# Side-chain changes in a nanobody designed against an SCP2 domain

The target is an SCP2 sterol-binding domain-containing protein from an Alphaproteobacteria bacterium.

Target sequence: MYSVGMSLEDLQQKIMTKLSLAPPLGAKIKFDCGEDGLILLDGTGPAPVFSTGAAAEAEADTTMHCTAETLRGIAAGTTDPTLAYMTGSLRIEGSLGYALKLAGILGD

Starting nanobody, numbered sequentially along its chain: DVQLQESGGGLVQAGGSLRLSCAASGSISDMLATGWWRQAPGKEREFVARIYYYVSRLLADSVKGRFTISIDSAENTLALQMNRLKPEDTAVYYCFAIEDELYWGQGTQVTVSS

Here is the predicted structure of the unmutated complex.
Amino acid sequence: MYSVGMSLEDLQQKIMTKLSLAPPLGAKIKFDCGEDGLILLDGTGPAPVFSTGAAAEAEADTTMHCTAETLRGIAAGTTDPTLAYMTGSLRIEGSLGYALKLAGILGD
Amino acid sequence: DVQLQESGGGLVQAGGSLRLSCAASGSISDMLATGWWRQAPGKEREFVARIYYYVSRLLADSVKGRFTISIDSAENTLALQMNRLKPEDTAVYYCFAIEDELYWGQGTQVTVSS
Repeated sequence: MYSVGMSLEDLQQKIMTKLSLAPPLGAKIKFDCGEDGLILLDGTGPAPVFSTGAAAEAEADTTMHCTAETLRGIAAGTTDPTLAYMTGSLRIEGSLGYALKLAGILGD
Repeated sequence: DVQLQESGGGLVQAGGSLRLSCAASGSISDMLATGWWRQAPGKEREFVARIYYYVSRLLADSVKGRFTISIDSAENTLALQMNRLKPEDTAVYYCFAIEDELYWGQGTQVTVSS
């Protein structure tokens, strides 16, 4: 079951807003949503930067593999990222620390 | 590498209370997430509660209002206060912690008699 949710573009904007109000993430995080796309978040600078397409293929400290629906739930606060990771809806390659740090920022 | 050990389980009558503790070999307040799952005989493991990014708490709907999760920094333990216990709370309770990877304790039995 899913609820009506925001587009991936709206999701990027929500994430950007949350990160701009928080201390720098300090890492690059890739969101691999399969057929729905690949997004690279560069949180290493003073302001976050999203990349798509070929630019999103750059190296990241962490890659989060999930459906777009799962990512929308995480950003909306309706899906707990820790539970999603523990149940397999979210697969994490690389740093768990940065993935969960992002989730903490998003959950507020 | 994190070692986790639960304690505080036991037998209690319905309506009673128990407090579970989870001791960790590393600093529990430095963990990225820590919490509890439980497993009743013949059932799948189910989520109970977790502390996330050391300030955010989440409890399963079935235990909200009855259970409280906390960190005791002085004793370096994760705690689960369980009040108004019901027979359906009978299970082995496992603590977990996430630092560089996911770690589990060995479990402590909680039995709630009617």

All structures, and all judgments of whether a change strengthens, weakens or preserves binding, are computed rather than measured.

## Trial 1: E99K+E101G

For E99K+E101G, predicted binding to the target is higher than for the starting design. Both changes lie in the binder's CDR3. E99 has no lasting contact, whereas K99 grazes target L96. Binder E101 also grazes L96, and the glycine replacing it lightly touches target Y85 as well. Such faint contacts explain little, although removing two negative charges and adding a positive one may suit the loop's surroundings. This variant becomes the baseline.

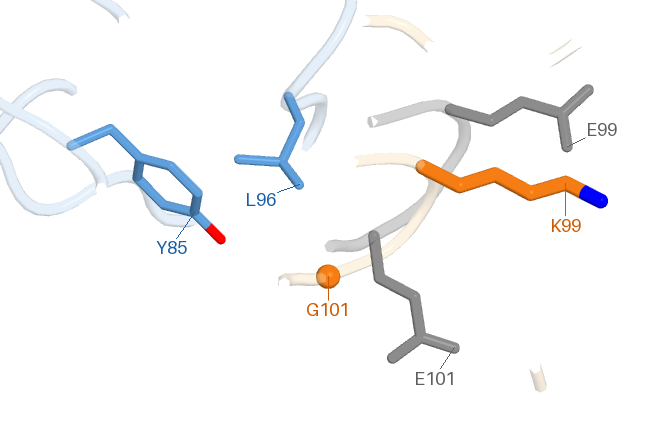
E101G+E99K beside target Y85 and L96, with old side chains in gray, new ones in orange and target residues in blue. In every panel, a dashed line is a polar contact in that particular model; the text goes by what most predictions agree on, which may be fewer bonds.

## Trial 2: L32I+Y53F

In the L32I+Y53F variant, predicted recognition of the target is improved over the baseline. In CDR1, isoleucine rests against target L96, G97 and L100, just as leucine does. In CDR2, Y53 only brushes target G97 and K101, while F53 settles against target L100 and K101. A ring without its hydroxyl plausibly fits better against leucine and the hydrocarbon stem of lysine, though the isoleucine may also contribute. Both changes are carried forward.

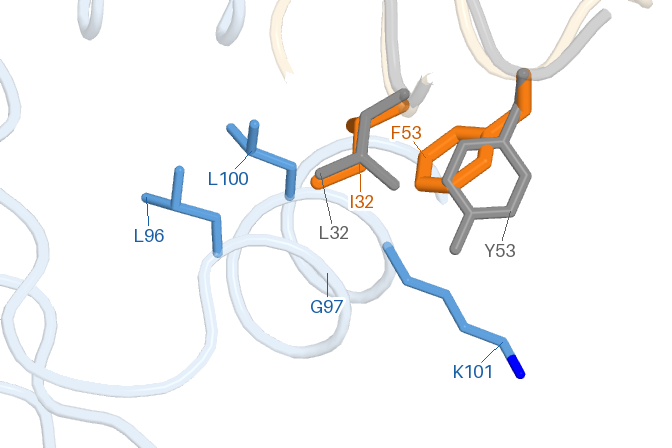
L32I+Y53F with target L96, G97, L100 and K101.

## Trial 3: D100G+L102V

With D100G+L102V, the modelled complex seems far more loosely bound than the baseline. CDR3 position 100 skims target L96 with either residue, and V102 retains leucine's contact with target M86 while adding Y85. The contacts therefore do not explain the loss. One possibility is that a second glycine beside binder G101 makes the loop too flexible. Neither change is kept.

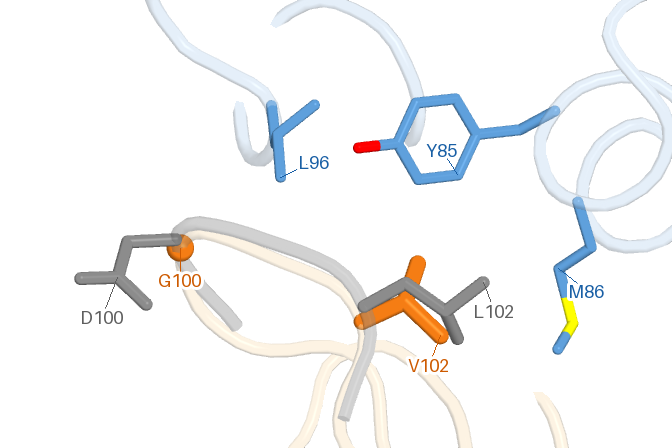
L102V+D100G with target Y85, M86 and L96.

## Trial 4: F96Y+K99P

If F96Y+K99P were made, binding would be expected to suffer severely. In CDR3, F96 lies against target T82 and M86, but tyrosine holds only M86. Proline gives up lysine's light touch on target L96, and binder I98 loses target M86. The added hydroxyl may be hard to accommodate, or proline may bend the loop away from its packing position. The baseline stands.

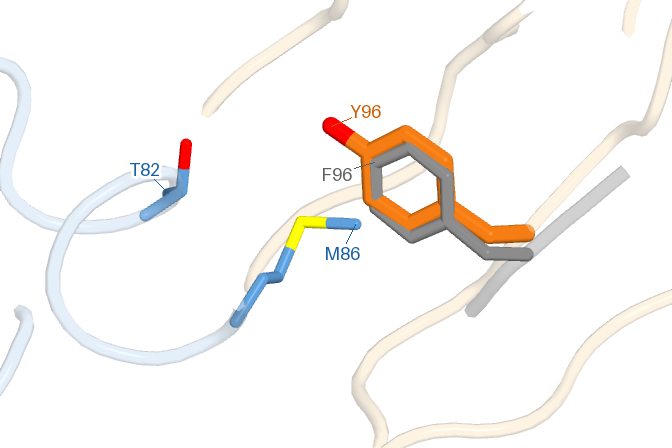
F96Y with target T82 and M86.

## Trial 5: D30S+M31L+Y54G

The D30S+M31L+Y54G variant of the binder gains predicted affinity. Positions 30 and 31 in CDR1 and 54 in CDR2 make no persistent contact with the target before or after, so direct interactions do not account for the gain. Removing a charge and a bulky ring might help the neighbouring binder residues I32 and F53 sit favourably. All three changes enter the baseline.

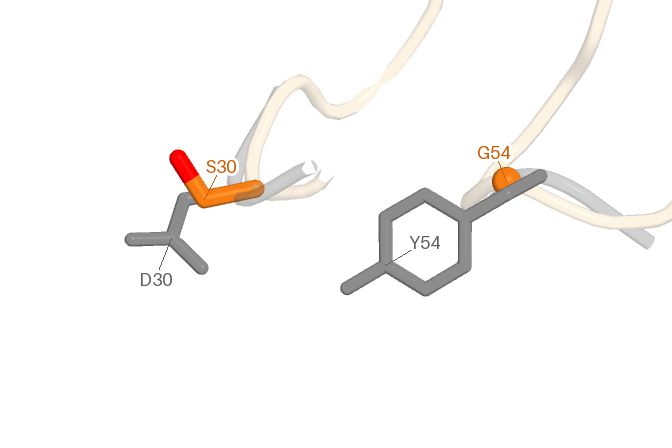
Y54G+D30S, with no target residue near enough to be drawn.

## Trial 6: I32L+Y52K+K99D

Once I32L+Y52K+K99D is in the sequence, affinity is predicted to be lower. In CDR2, Y52 lies against target L100 and G104 and hydrogen-bonds to their backbone. Lysine merely grazes target P81, T82 and G104, and binder F96 also loses T82. Positions 32 and 99 keep their contacts, so trading a broad ring for a flexible, charged chain is the likeliest cause, although the trial does not isolate it. The baseline is retained.

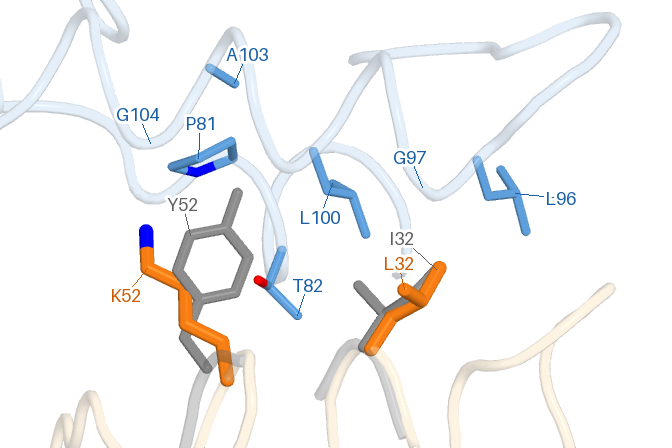
Y52K+I32L with target residues including P81, T82, L96, L100 and G104.

## Trial 7: F53I+D100P

For F53I+D100P, computed binding to the target is far lower. In the baseline, binder F53 covers target L100 and K101, and binder D100 skims target L96. The variant cannot be placed reliably on the target, so its contacts are unknown. Isoleucine may be a poor substitute for the flat ring, or proline may distort CDR3. Both changes are discarded.

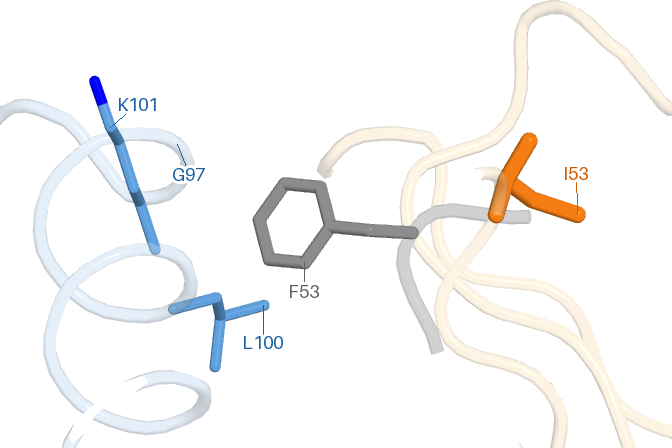
F53I with target G97, L100 and K101.

## Trial 8: Y52R+I98W

In the Y52R+I98W variant, predicted recognition is much poorer than in the baseline. The changes replace binder Y52, which engages target L100 and G104, and I98 in CDR3, which sits against target Y85 and M86. No dependable binding arrangement emerges. Arginine presumably brings charge to a largely nonpolar patch, while tryptophan may overfill the space that isoleucine occupies. Neither is adopted.

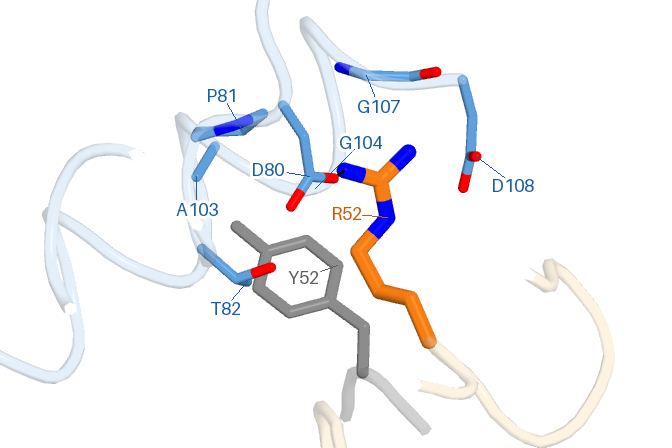
Y52R with target residues including D80, P81, T82, G104 and D108.

## Trial 9: R50V+Y52F+F53W

With R50V+Y52F+F53W, the complex seems much more loosely bound in the prediction, and its geometry is uncertain. In the baseline, R50 of CDR2 forms a salt bridge with target D80 and leans on target T82, while the rings at 52 and 53 span target L100, K101 and G104. Valine cannot pair with the aspartate, which is a plausible cost, but this cannot be separated from the lost hydroxyl at 52 or the larger ring at 53. The baseline is unchanged.

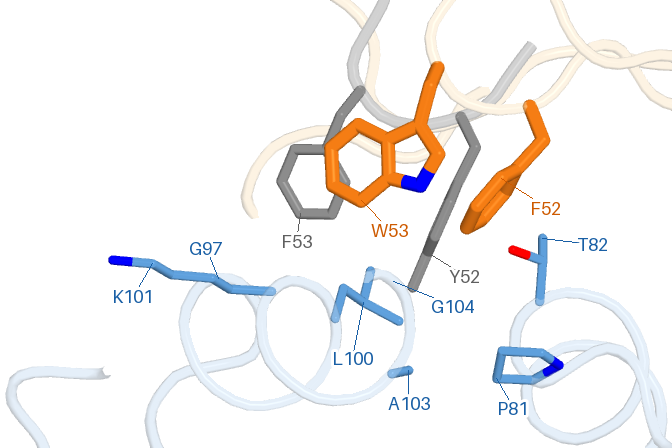
Y52F+F53W with target residues including T82, L100, K101 and G104.

## Trial 10: I32W+I98F

If I32W+I98F were made, binding is predicted to be badly compromised. In the baseline, binder I32 meets target L96, G97 and L100, and binder I98 meets target Y85 and M86. The variant's placement is too doubtful to assign new contacts. Both replacements remain hydrophobic, which suggests that size or shape is the difficulty at one or both sites. The two isoleucines stay.

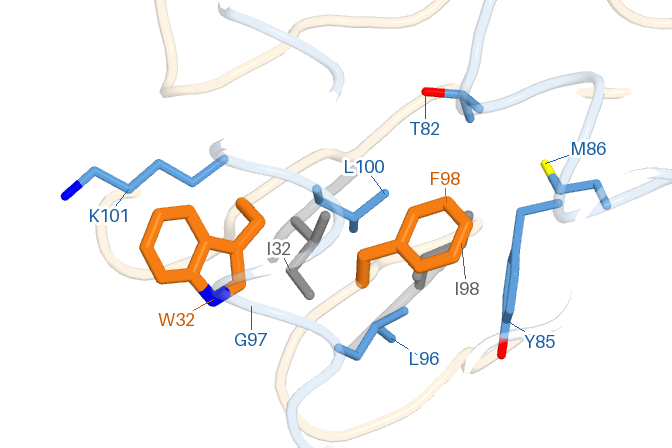
I98F+I32W with target residues including Y85, M86, L96, G97 and L100.

## Trial 11: I32V+A33L

The I32V+A33L variant loses a great deal of predicted affinity and has no reliable docked position. Within CDR1, valine shortens the side chain that meets target L96, G97 and L100, while leucine enlarges an alanine that only just reaches target T82. The first change could leave a gap and the second could cause crowding. Neither is carried forward.

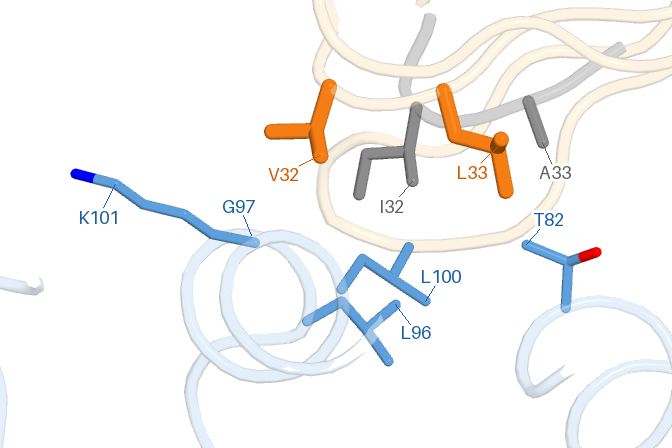
I32V+A33L with target T82, L96, G97, L100 and K101.

## Trial 12: A33S+L102G

Once A33S+L102G is in the sequence, affinity is expected to be about unchanged. Where alanine brushes target T82, serine presses against it and forms a hydrogen bond. Glycine at 102 gives up leucine's contact with target M86 and only grazes Y85. Binder W37 also loses target L83, and binder Y52 loses its hydrogen bond to the backbone of target G104. Gains and losses may cancel, or each may simply be small. The baseline remains as it is.

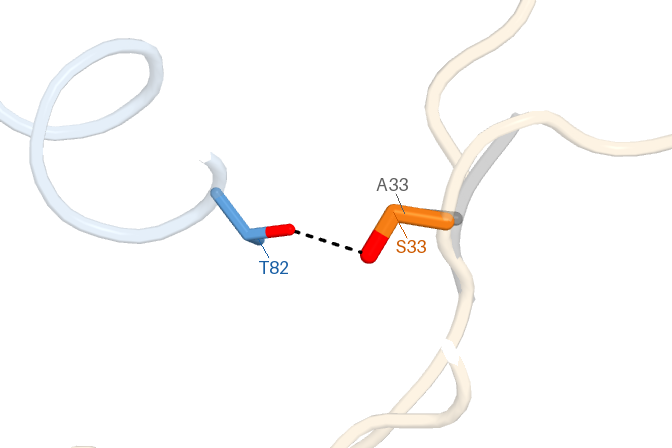
A33S with target T82.

## Trial 13: F53W+G101Y+L102V

For F53W+G101Y+L102V, predicted binding is lower. Tryptophan at 53 keeps target K101 but loses L100. In CDR3, tyrosine at 101 skims target L96 without glycine's touch on Y85, and valine at 102 lies against target Y85 in place of M86. Reduced coverage of the nonpolar L100 and M86 side chains may underlie the decline, and the larger rings find no new partners. The changes are dropped.

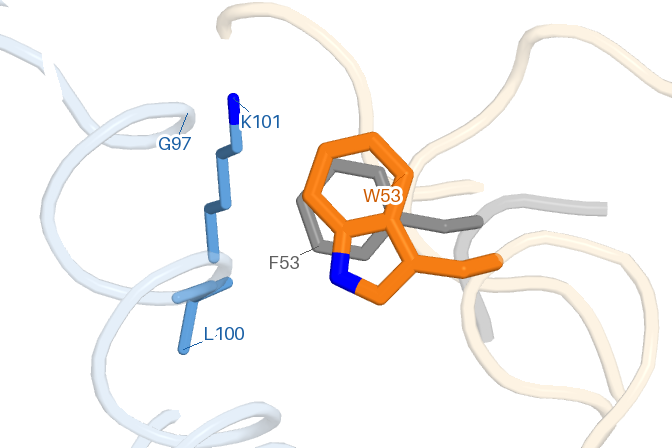
F53W with target G97, L100 and K101.

## Trial 14: Y52F+L58R+L102W

In the Y52F+L58R+L102W variant, modelled recognition is far poorer than in the baseline. Binder F52 lacks tyrosine's hydrogen bonds but still meets target L100 and G104, and adds T82. R58 in CDR2 keeps leucine's contact with target D80 and hydrogen-bonds to the backbone of target G77, while binder W102 stays on target M86. Target T82 gains binder I98 and loses binder F96. This rearrangement may signal a poorer fit, but the contacts do not clearly explain so large a loss. The baseline holds.

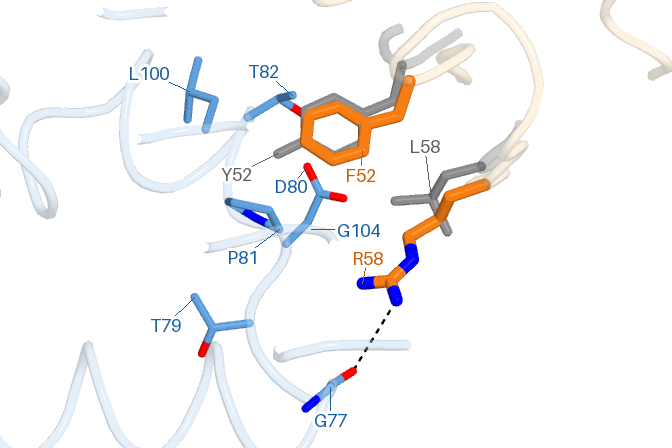
Y52F+L58R with target residues including G77, D80, T82, L100 and G104.

## Trial 15: R50H+F96Y+D100E

With R50H+F96Y+D100E, the computed complex seems far more loosely bound. Histidine stays against target T82 but replaces the salt bridge to target D80 with a hydrogen bond, as might be expected of a shorter, mostly neutral side chain. Binder Y96 again holds target M86 without T82, binder E100 skims target L96 as aspartate does, and binder F53 loses target L100. The missing charge pair and the reduced packing are both plausible causes. None of the changes is kept.

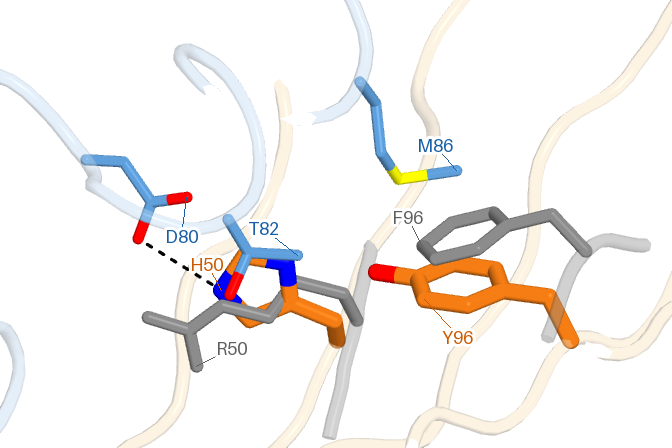
R50H+F96Y with target D80, T82 and M86.

## Trial 16: T34I+Y52F

If T34I+Y52F were made, binding would be expected to improve on the baseline. Binder F52 keeps the ring against target L100 and G104 without the backbone hydrogen bonds, so those bonds appear dispensable here. Position 34 in CDR1 has no stable target contact with either residue, though isoleucine might support the loop from within. The credit cannot be divided, but the result suggests that the accompanying changes mattered in the losses of trials 9 and 14. This pair joins the baseline.

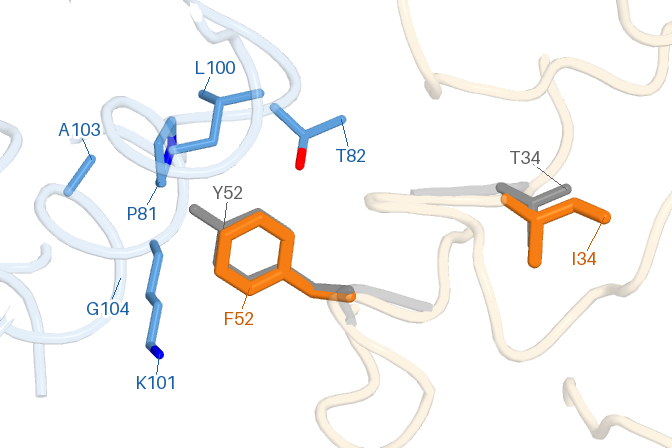
Y52F+T34I with target residues including T82, L100, A103 and G104.

## Trial 17: F96I+L102D

The F96I+L102D variant suffers a large loss of predicted affinity. Isoleucine at 96 keeps target M86 but loses T82, and aspartate takes leucine's place against M86. Target T82 gains a hydrogen bond from binder R50 and contacts with binder F52 and I98, evidently without making up the difference. Removing the ring, setting a charge against methionine, or both could be responsible. The baseline is retained.

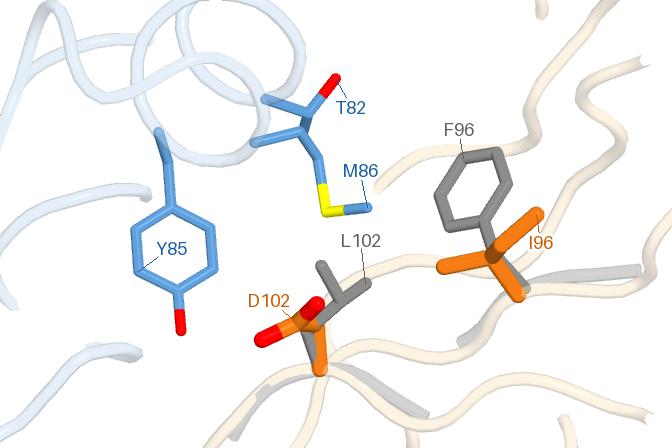
F96I+L102D with target T82, Y85 and M86.

## The design with D30S+M31L+L32I+T34I+Y52F+Y53F+Y54G+E99K+E101G

The best design is that of trial 16, which also carries the changes from trials 1, 2 and 5. It is predicted to bind far better than the starting nanobody, and its interface is modelled with confidence.

Final sequence: DVQLQESGGGLVQAGGSLRLSCAASGSISSLIAIGWWRQAPGKEREFVARIFFGVSRLLADSVKGRFTISIDSAENTLALQMNRLKPEDTAVYYCFAIKDGLYWGQGTQVTVSS

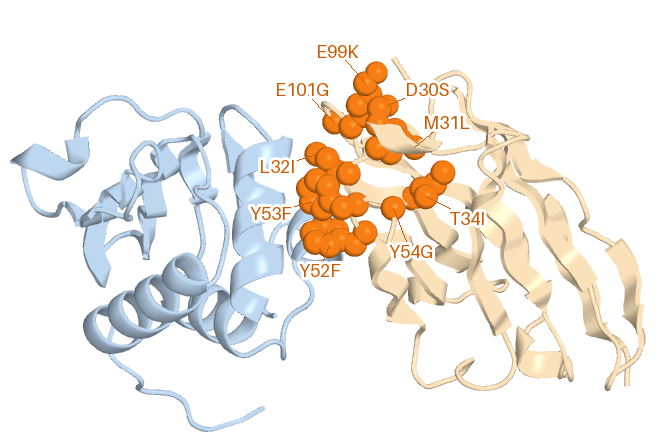
The whole final complex, with the target in pale blue, the binder in pale orange and side chains that differ from the start as orange spheres.

## What the target wants from a binder

The predictions favor closely fitted nonpolar side chains over two helical patches. On the first, binder F96, I98 and L102 join framework W37 and W104 around target M86, while binder W37 and F47 cover target L83. Phenylalanine appears preferable to tyrosine or isoleucine at binder position 96, and every variant seen to lose that position's contact with target T82 fares worse. On the second patch, binder I32, F52 and F53 surround target L100, with uncharged six-membered rings favored at 52 and 53 and no evident need for a hydroxyl. The main polar anchor is binder R50, paired with D80 in a target loop and flanked by binder L58.

Because every trial combines changes, the cautions are inferences. The predictions argue against replacing binder R50, putting charge at 52 or 102, adding much bulk at 32, 33, 53 or 98, and introducing proline at 99 or 100. They favor keeping the salt bridge and nonpolar core, making only conservative changes there, and varying the margins of the loops, where two of the predicted gains accompany the removal of acidic side chains.